# Side-chain replacements in a minibinder against a PAS domain-containing protein

The target was a PAS domain-containing protein: MLGYTLEALIGDPEVLRPVVQRWPVAALVTLDAGLSLIPLTDELFDAAGGGSASKPLGFWKLPAQFDRGLAGWSAAGPVAYVEAEFFGGVGTQRAALWTGGRLALGPLFADEDEPFDPAGSPISQVLARLGVGREGHHDEFDAVGLGRHRDTEGWLS

The starting binder was: SIEELIRRLRAAQERYARHGGGDKEVVEELMAEAWELAQDVKEFEVEVRSVDFGEARALRKDLKEVRQFLFELADEQARLNQ

Predicted structure:
Amino acid sequence: MLGYTLEALIGDPEVLRPVVQRWPVAALVTLDAGLSLIPLTDELFDAAGGGSASKPLGFWKLPAQFDRGLAGWSAAGPVAYVEAEFFGGVGTQRAALWTGGRLALGPLFADEDEPFDPAGSPISQVLARLGVGREGHHDEFDAVGLGRHRDTEGWLS
Amino acid sequence: SIEELIRRLRAAQERYARHGGGDKEVVEELMAEAWELAQDVKEFEVEVRSVDFGEARALRKDLKEVRQFLFELADEQARLNQ
């Protein structure tokens, strides 16, 4: 894959449903392993209050109202926010997971020149915490089917 | 500079569109130019990531166009070489 970008919420569809209810421009997309994804399209980013100069938890595209809302949404079950950008097989990842009203894992970060933690990439670690097993796949990222589309907007097709 | 990068991208896209993508020599030349553009783009990625998406939005879109054009050229090159 020559290029890949993703900014998204990941969790059980019932945990993510309040986000879709609050912002009708948000789409709930089925992943494997019983999880769903809300792609953080530019339209959703704008509707959710746009960016913050403080870059909460180091995230580049986390909208201000997601930053304020994630802990609350996590009361119903774990929810992750992930960012990835790769070109030519190298790139960066950042991920975090909230559950029970609090940040429970992360922020995890991998820069393009850094080897991944033995526990896996930041995204694979939050997926494992969401209950994803590798099931013969290379990693949890592959197991849920995150390679199905090359960019965030592509998930709307 | 970023403006120079965008001018180079637009010129390459126009040349590709004029020739229709079926000319192996043109695709090979454009592929070399696109790889140089991609390397120059990487030098600006740090600057883009130093601010939030809202501030860097237009520039990130331009950088993604360079990458997508490289994708398109690579696909055409593979098709022509089969």

Every structure and binding outcome here was a prediction drawn from a computed model, not a measurement.

## K42E+R49A+R60A

The predicted outcome of K42E+R49A+R60A for engagement of the target was a loss. It removed three positive charges from the binder's second and third helices and added a negative one, perhaps a poor match for the target's acidic residues. Neither design had a reliable pose, so contacts could not settle the matter. The starting design stayed.

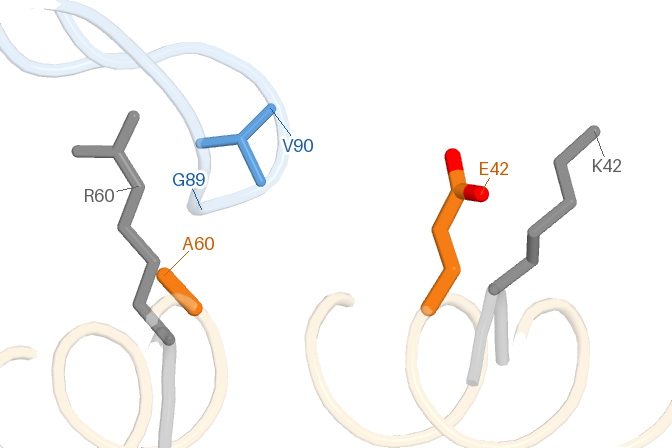
R60A and K42E near target Gly89 and Val90, with the old binder laid onto the new pose; old side chains are gray, new ones orange and target residues blue. In every panel, a dashed line is a polar contact in that particular model; the text counts only contacts that most of the models share.

## R60L+L70M+F71L

For this binder, R60L+L70M+F71L was computed to be roughly binding-neutral. The third helix lost a charge and exchanged two hydrophobic side chains for others, but still found no convincing position on the target. The candidate was set aside.

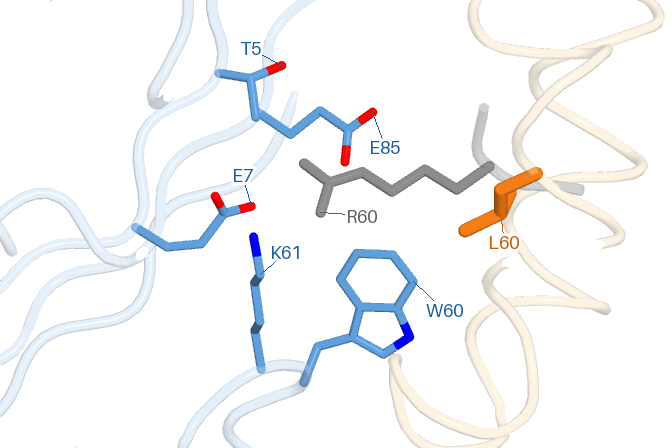
R60L with target Thr5, Glu7, Trp60, Lys61 and Glu85.

## K64I

Introducing K64I into the binder increased its predicted affinity for the target. A credible pose emerged, with Ile64 on the third helix just grazing target Thr5. So light a contact explained little, although isoleucine was probably easier to bury than a charged lysine. This became the best design so far.

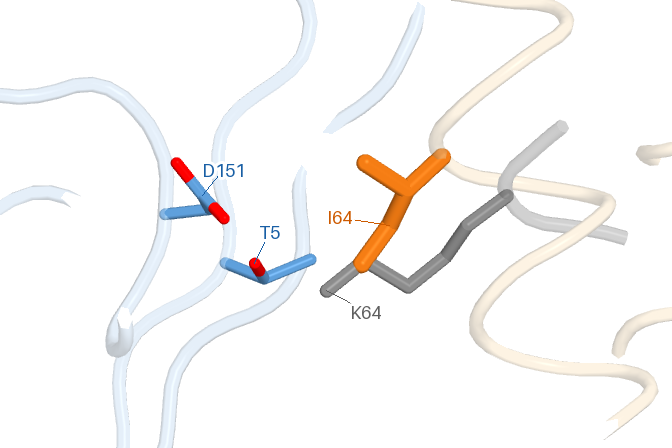
K64I with target Thr5 and Asp151.

## D52P+F71S

In the model, D52P+F71S appeared to leave the binder better at binding the target. Its loop residue Pro52 only brushed target Trp60, as the aspartate had. On the third helix, Phe71 had rested against target Arg150, whereas Ser71 lightly touched target Leu2 and Gly3, and binder Leu70 settled against that same Leu2. A stiffer loop or a smaller side chain might have eased the fit; both replacements were carried forward.

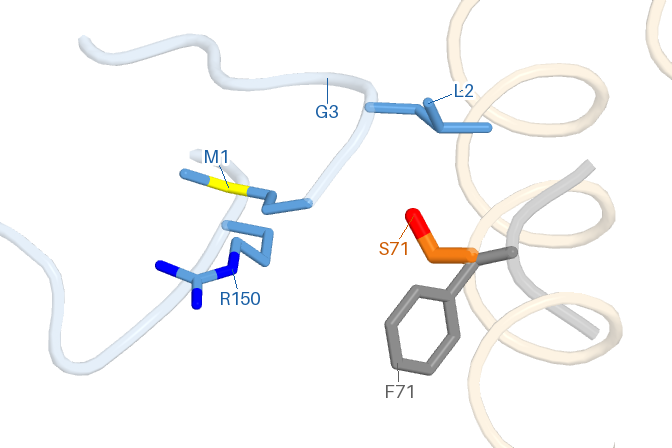
F71S with target Met1, Leu2, Gly3 and Arg150.

## K42R+E45H+I64P

With K42R+E45H+I64P, the modelled interface was likely far worse than that of the best design so far. Binder Lys42 had grazed target Val90, binder Glu45 had faced the like charge of target Glu85, and binder Ile64 had by now nestled against target Thr5. Afterwards no reliable pose remained. Proline might have distorted the third helix, but it was not tested alone.

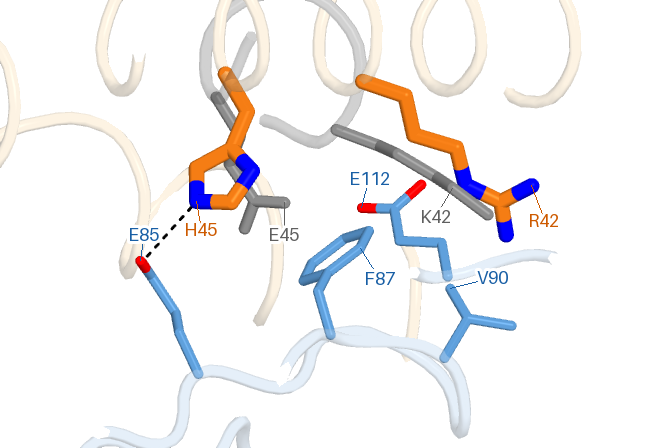
E45H and K42R with target Glu85, Phe87, Val90 and Glu112.

## R57Q

The R57Q candidate was one to drop, predicted to bind the target worse. On the binder's third helix, Arg57 had lain against target Asp42 and formed a salt bridge with target Asp46. Glutamine kept the packing but offered only a neutral hydrogen bond to Asp46, and binder Ala56 lost touch with target Trp60. This acidic patch apparently preferred a full positive charge.

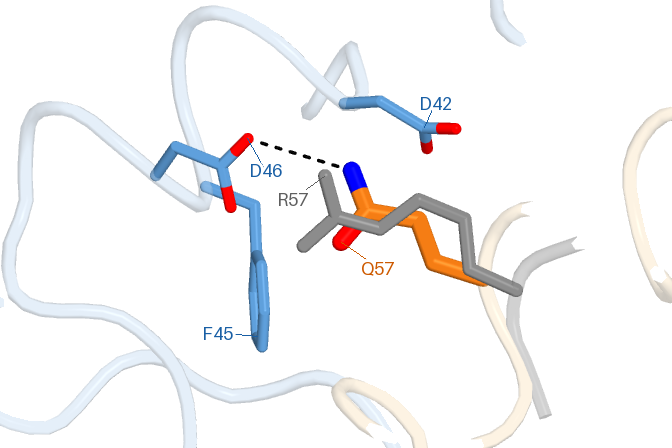
R57Q with target Asp42, Phe45 and Asp46.

## E45Q+R60L+R67V

The computed outcome of E45Q+R60L+R67V for target engagement was a large loss, with no dependable pose left. Gln45 removed a negative charge near target Glu85, but binder Arg60 had paired with target Glu7 and Glu85, and binder Arg67 with Glu85 too. Losing those salt bridges, along with the arginines' packing, plausibly outweighed any relief.

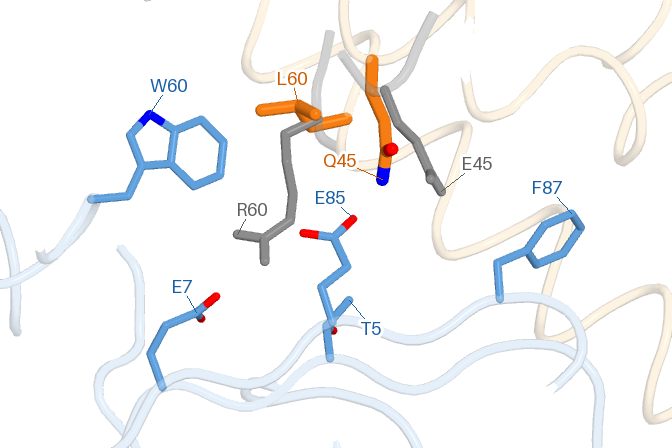
R60L and E45Q, laid onto the earlier design's pose, with target Glu7, Trp60, Glu85 and Phe87.

## D23N

For this binder, D23N was essentially neutral for predicted binding, and it was not kept. Neither side chain at this loop position made steady contact with the target. Binder Leu70 came away from target Leu2, suggesting that this contact mattered little.

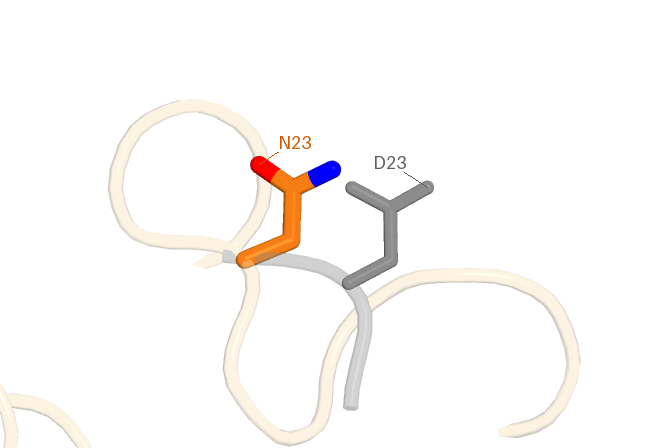
D23N, with no target residue close enough to draw.

## R49L

Introducing R49L decreased the binder's expected affinity for the target. Leucine on the second helix still leaned on target Trp60, as arginine had, but could not reproduce the salt bridge to target Glu85. The position seemed to need a charged tip as well as a hydrocarbon stem, and Arg49 stayed.

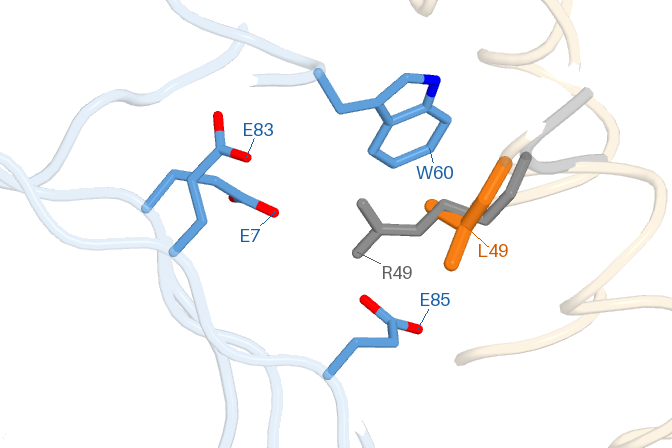
R49L with target Glu7, Trp60, Glu83 and Glu85.

## V51L+R67M+Q68N

In the model, V51L+R67M+Q68N appeared to make the binder better at binding, and all three were carried forward. In the binder, loop residue Leu51 preserved a backbone hydrogen bond to target Trp60, and Asn68 preserved a hydrogen bond to target Asp151. Binder Met67 gave up arginine's bridge to target Glu85 but remained against target Gly3 and Phe87, a reasonable setting for a flexible nonpolar chain.

Elsewhere, binder Val41, Lys42 and Glu45 gained contacts with target Phe87, Glu112 and Glu85 respectively, while binder Phe53 and Leu70 left target Asp42 and Leu2. The gain might have come from this closer seating of the second helix, though no single replacement could be credited.

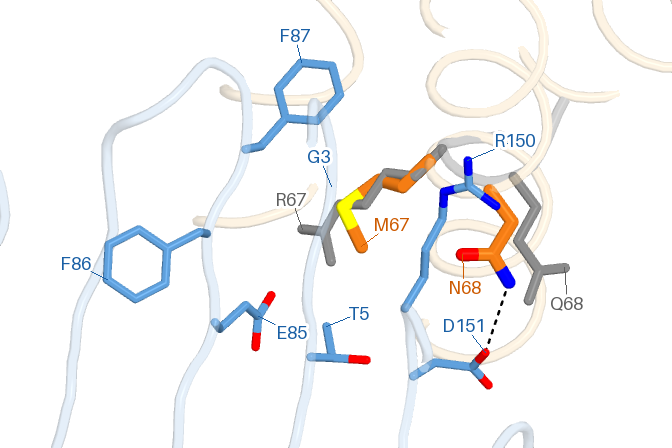
R67M and Q68N with target Gly3, Glu85, Phe87 and Asp151.

## E45R

With E45R, the computed interface was likely better than that of the best design so far. Glu45 on the binder's second helix had sat close to two like charges, target Glu85 and Glu112. Arginine formed salt bridges with both and lay against target Phe87, while binder Lys42 traded its bridge to Glu112 for contact with that ring. Turning repulsion into attraction was the probable explanation, and Arg45 was kept.

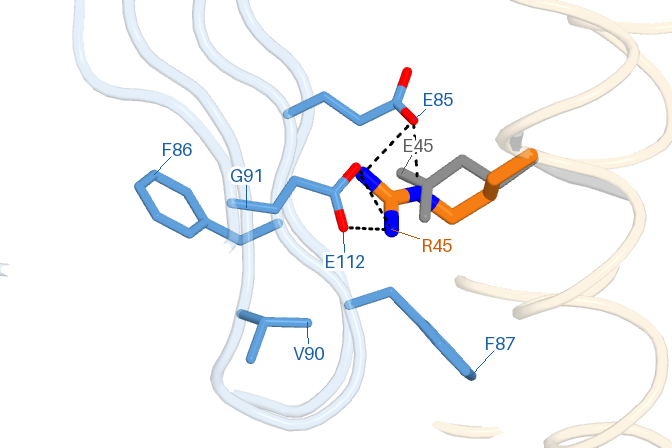
E45R with target Glu85, Phe87 and Glu112.

## G21K

The G21K candidate brought no real gain or loss in predicted binding. Neither glycine nor lysine in this binder loop engaged the target steadily, and the best design so far stood.

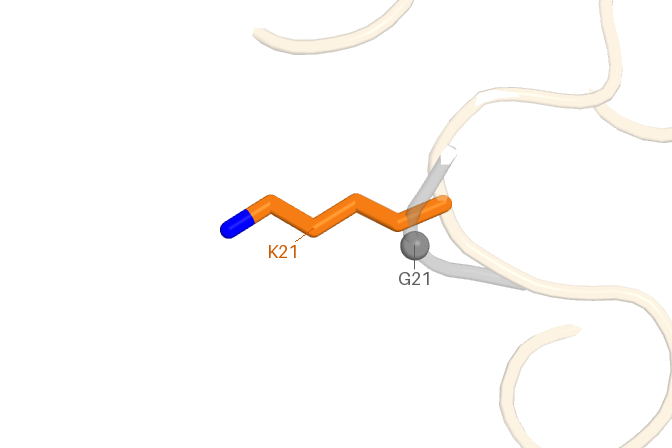
G21K, with no target residue near enough to show.

## E4D+G21K+E36P

The predicted outcome of E4D+G21K+E36P for engagement of the target was an improvement, and all three were retained. These positions, in the first helix, a loop and the second helix, had no steady target contact before or after. Elsewhere, binder Trp35 met target Leu2, binder Lys42 met target Gly88, and binder Arg49 bridged to target Glu83, while binder Arg45 left target Phe87. Proline might have adjusted the second helix, but the contacts did not reveal the cause.

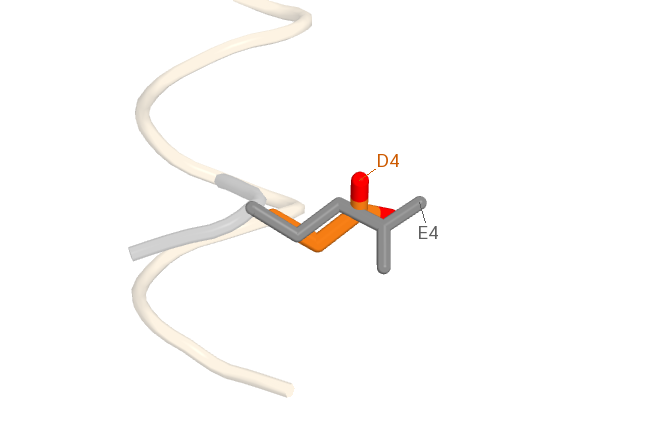
E4D, with no target residue within drawing range.

## A38F+R49F+S71I

For this binder, A38F+R49F+S71I hindered modelled binding and was discarded. Binder Ala38 had fitted against target Phe87, whereas the bulkier Phe38 found no steady partner. Binder Phe49 stayed on target Trp60 and made a backbone hydrogen bond to target Lys55, but the bridges to target Glu83 and Glu85 vanished. Binder Ile71 exchanged serine's contacts with target Gly3 and Arg150 for target Met1 and Phe87. The pose shifted, and new packing apparently failed to repay what was lost.

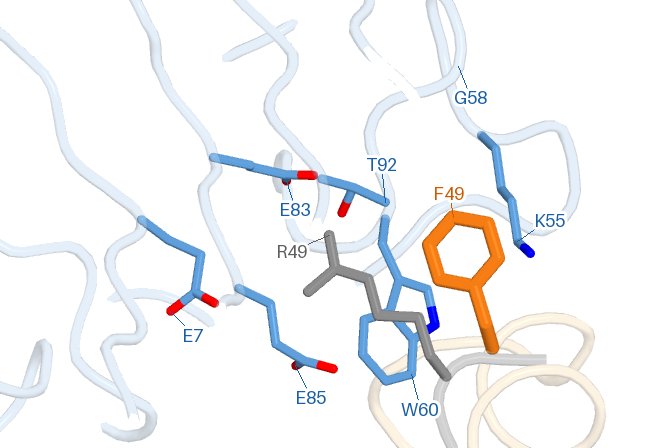
R49F with target Lys55, Trp60, Glu83 and Glu85.

## L51P+I64A+S71D

Introducing L51P+I64A+S71D sharply decreased predicted affinity. Binder Pro51, which had no amide hydrogen to donate, lost the backbone hydrogen bond to target Trp60, and the short Ala64 no longer reached target Thr5 or Asp151. Binder Asp71 kept the hydrogen bond to target Gly3 and touched target Leu2. The pose moved, perhaps because two anchors went together, and the candidate was dropped.

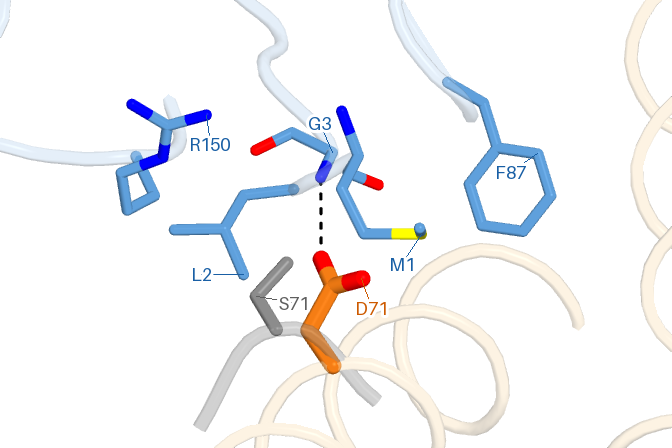
S71D with target Leu2, Gly3 and Arg150.

## F53K

In the model, F53K appeared to leave the binder far worse at binding the target. Lysine at the start of the third helix touched the same target residues as phenylalanine: Phe45, Trp60 and Lys61. However, it put a positive charge beside two aromatic rings and another lysine, probably a poor substitute for ring packing. Binder Arg49 and Leu51 also lost their hold on target Trp60, and Arg49 its bridge to target Glu83. Phe53 stayed.

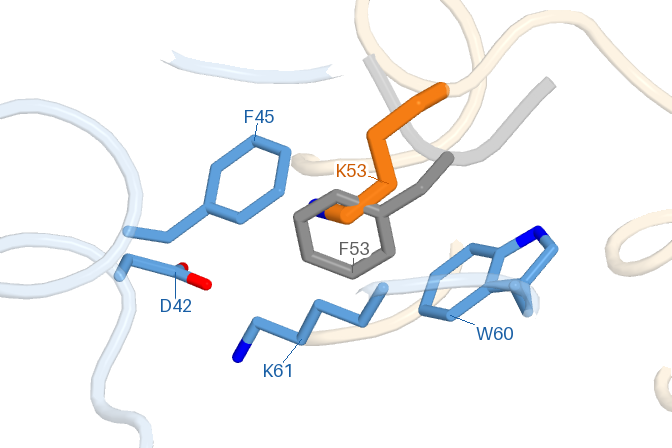
F53K with target Asp42, Phe45, Trp60 and Lys61.

## E4D+G21K+E36P+E45R+V51L+D52P+K64I+R67M+Q68N+F71S

The best design overall carried these replacements. Its interface was modelled with confidence, and it was predicted to bind far better than the starting design.

Its sequence was: SIEDLIRRLRAAQERYARHGKGDKEVVEELMAEAWPLAQDVKEFRVEVRSLPFGEARALRKDLIEVMNFLSELADEQARLNQ

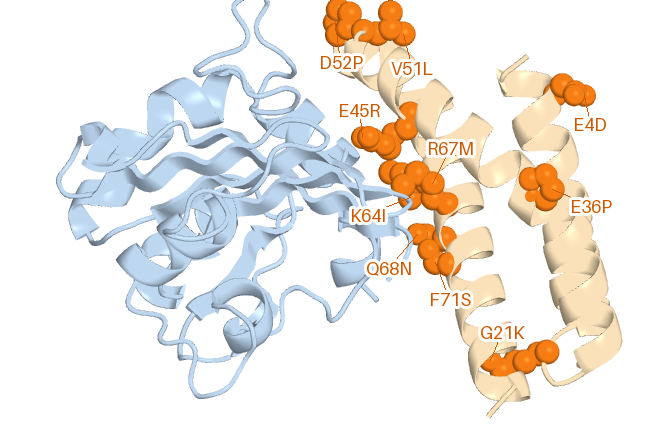
The final complex, with the target pale blue, the binder pale orange and side chains that differ from the start as orange spheres.

So what did this target want from a binder? The predictions favored arginines facing its acidic residues: binder Arg45 with target Glu85 and Glu112, Arg49 with target Glu83 and Glu85, and Arg57 with target Asp42 and Asp46. Single replacements supported each of these. Binder Arg60, which paired with target Glu7 and Glu85, was only ever changed in combination.

Between those charges, the predictions favored nonpolar side chains, particularly binder Phe53 against target Phe45 and Trp60, and binder Ile64 against target Thr5. With less direct support, binder Ala38, Val41, Met67 and Leu70 gathered around target Phe87, while the binder's Leu51 backbone, Asn68 and Ser71 made hydrogen bonds to target Trp60, Asp151 and Gly3 respectively.

The models argued against an acid at binder position 45, neutral replacements for Arg49 or Arg57, and lysine at 53 or 64. Proline depended on its setting: it accompanied predicted gains at binder positions 36 and 52, but large predicted losses at 51 and 64, where the binder held the target directly.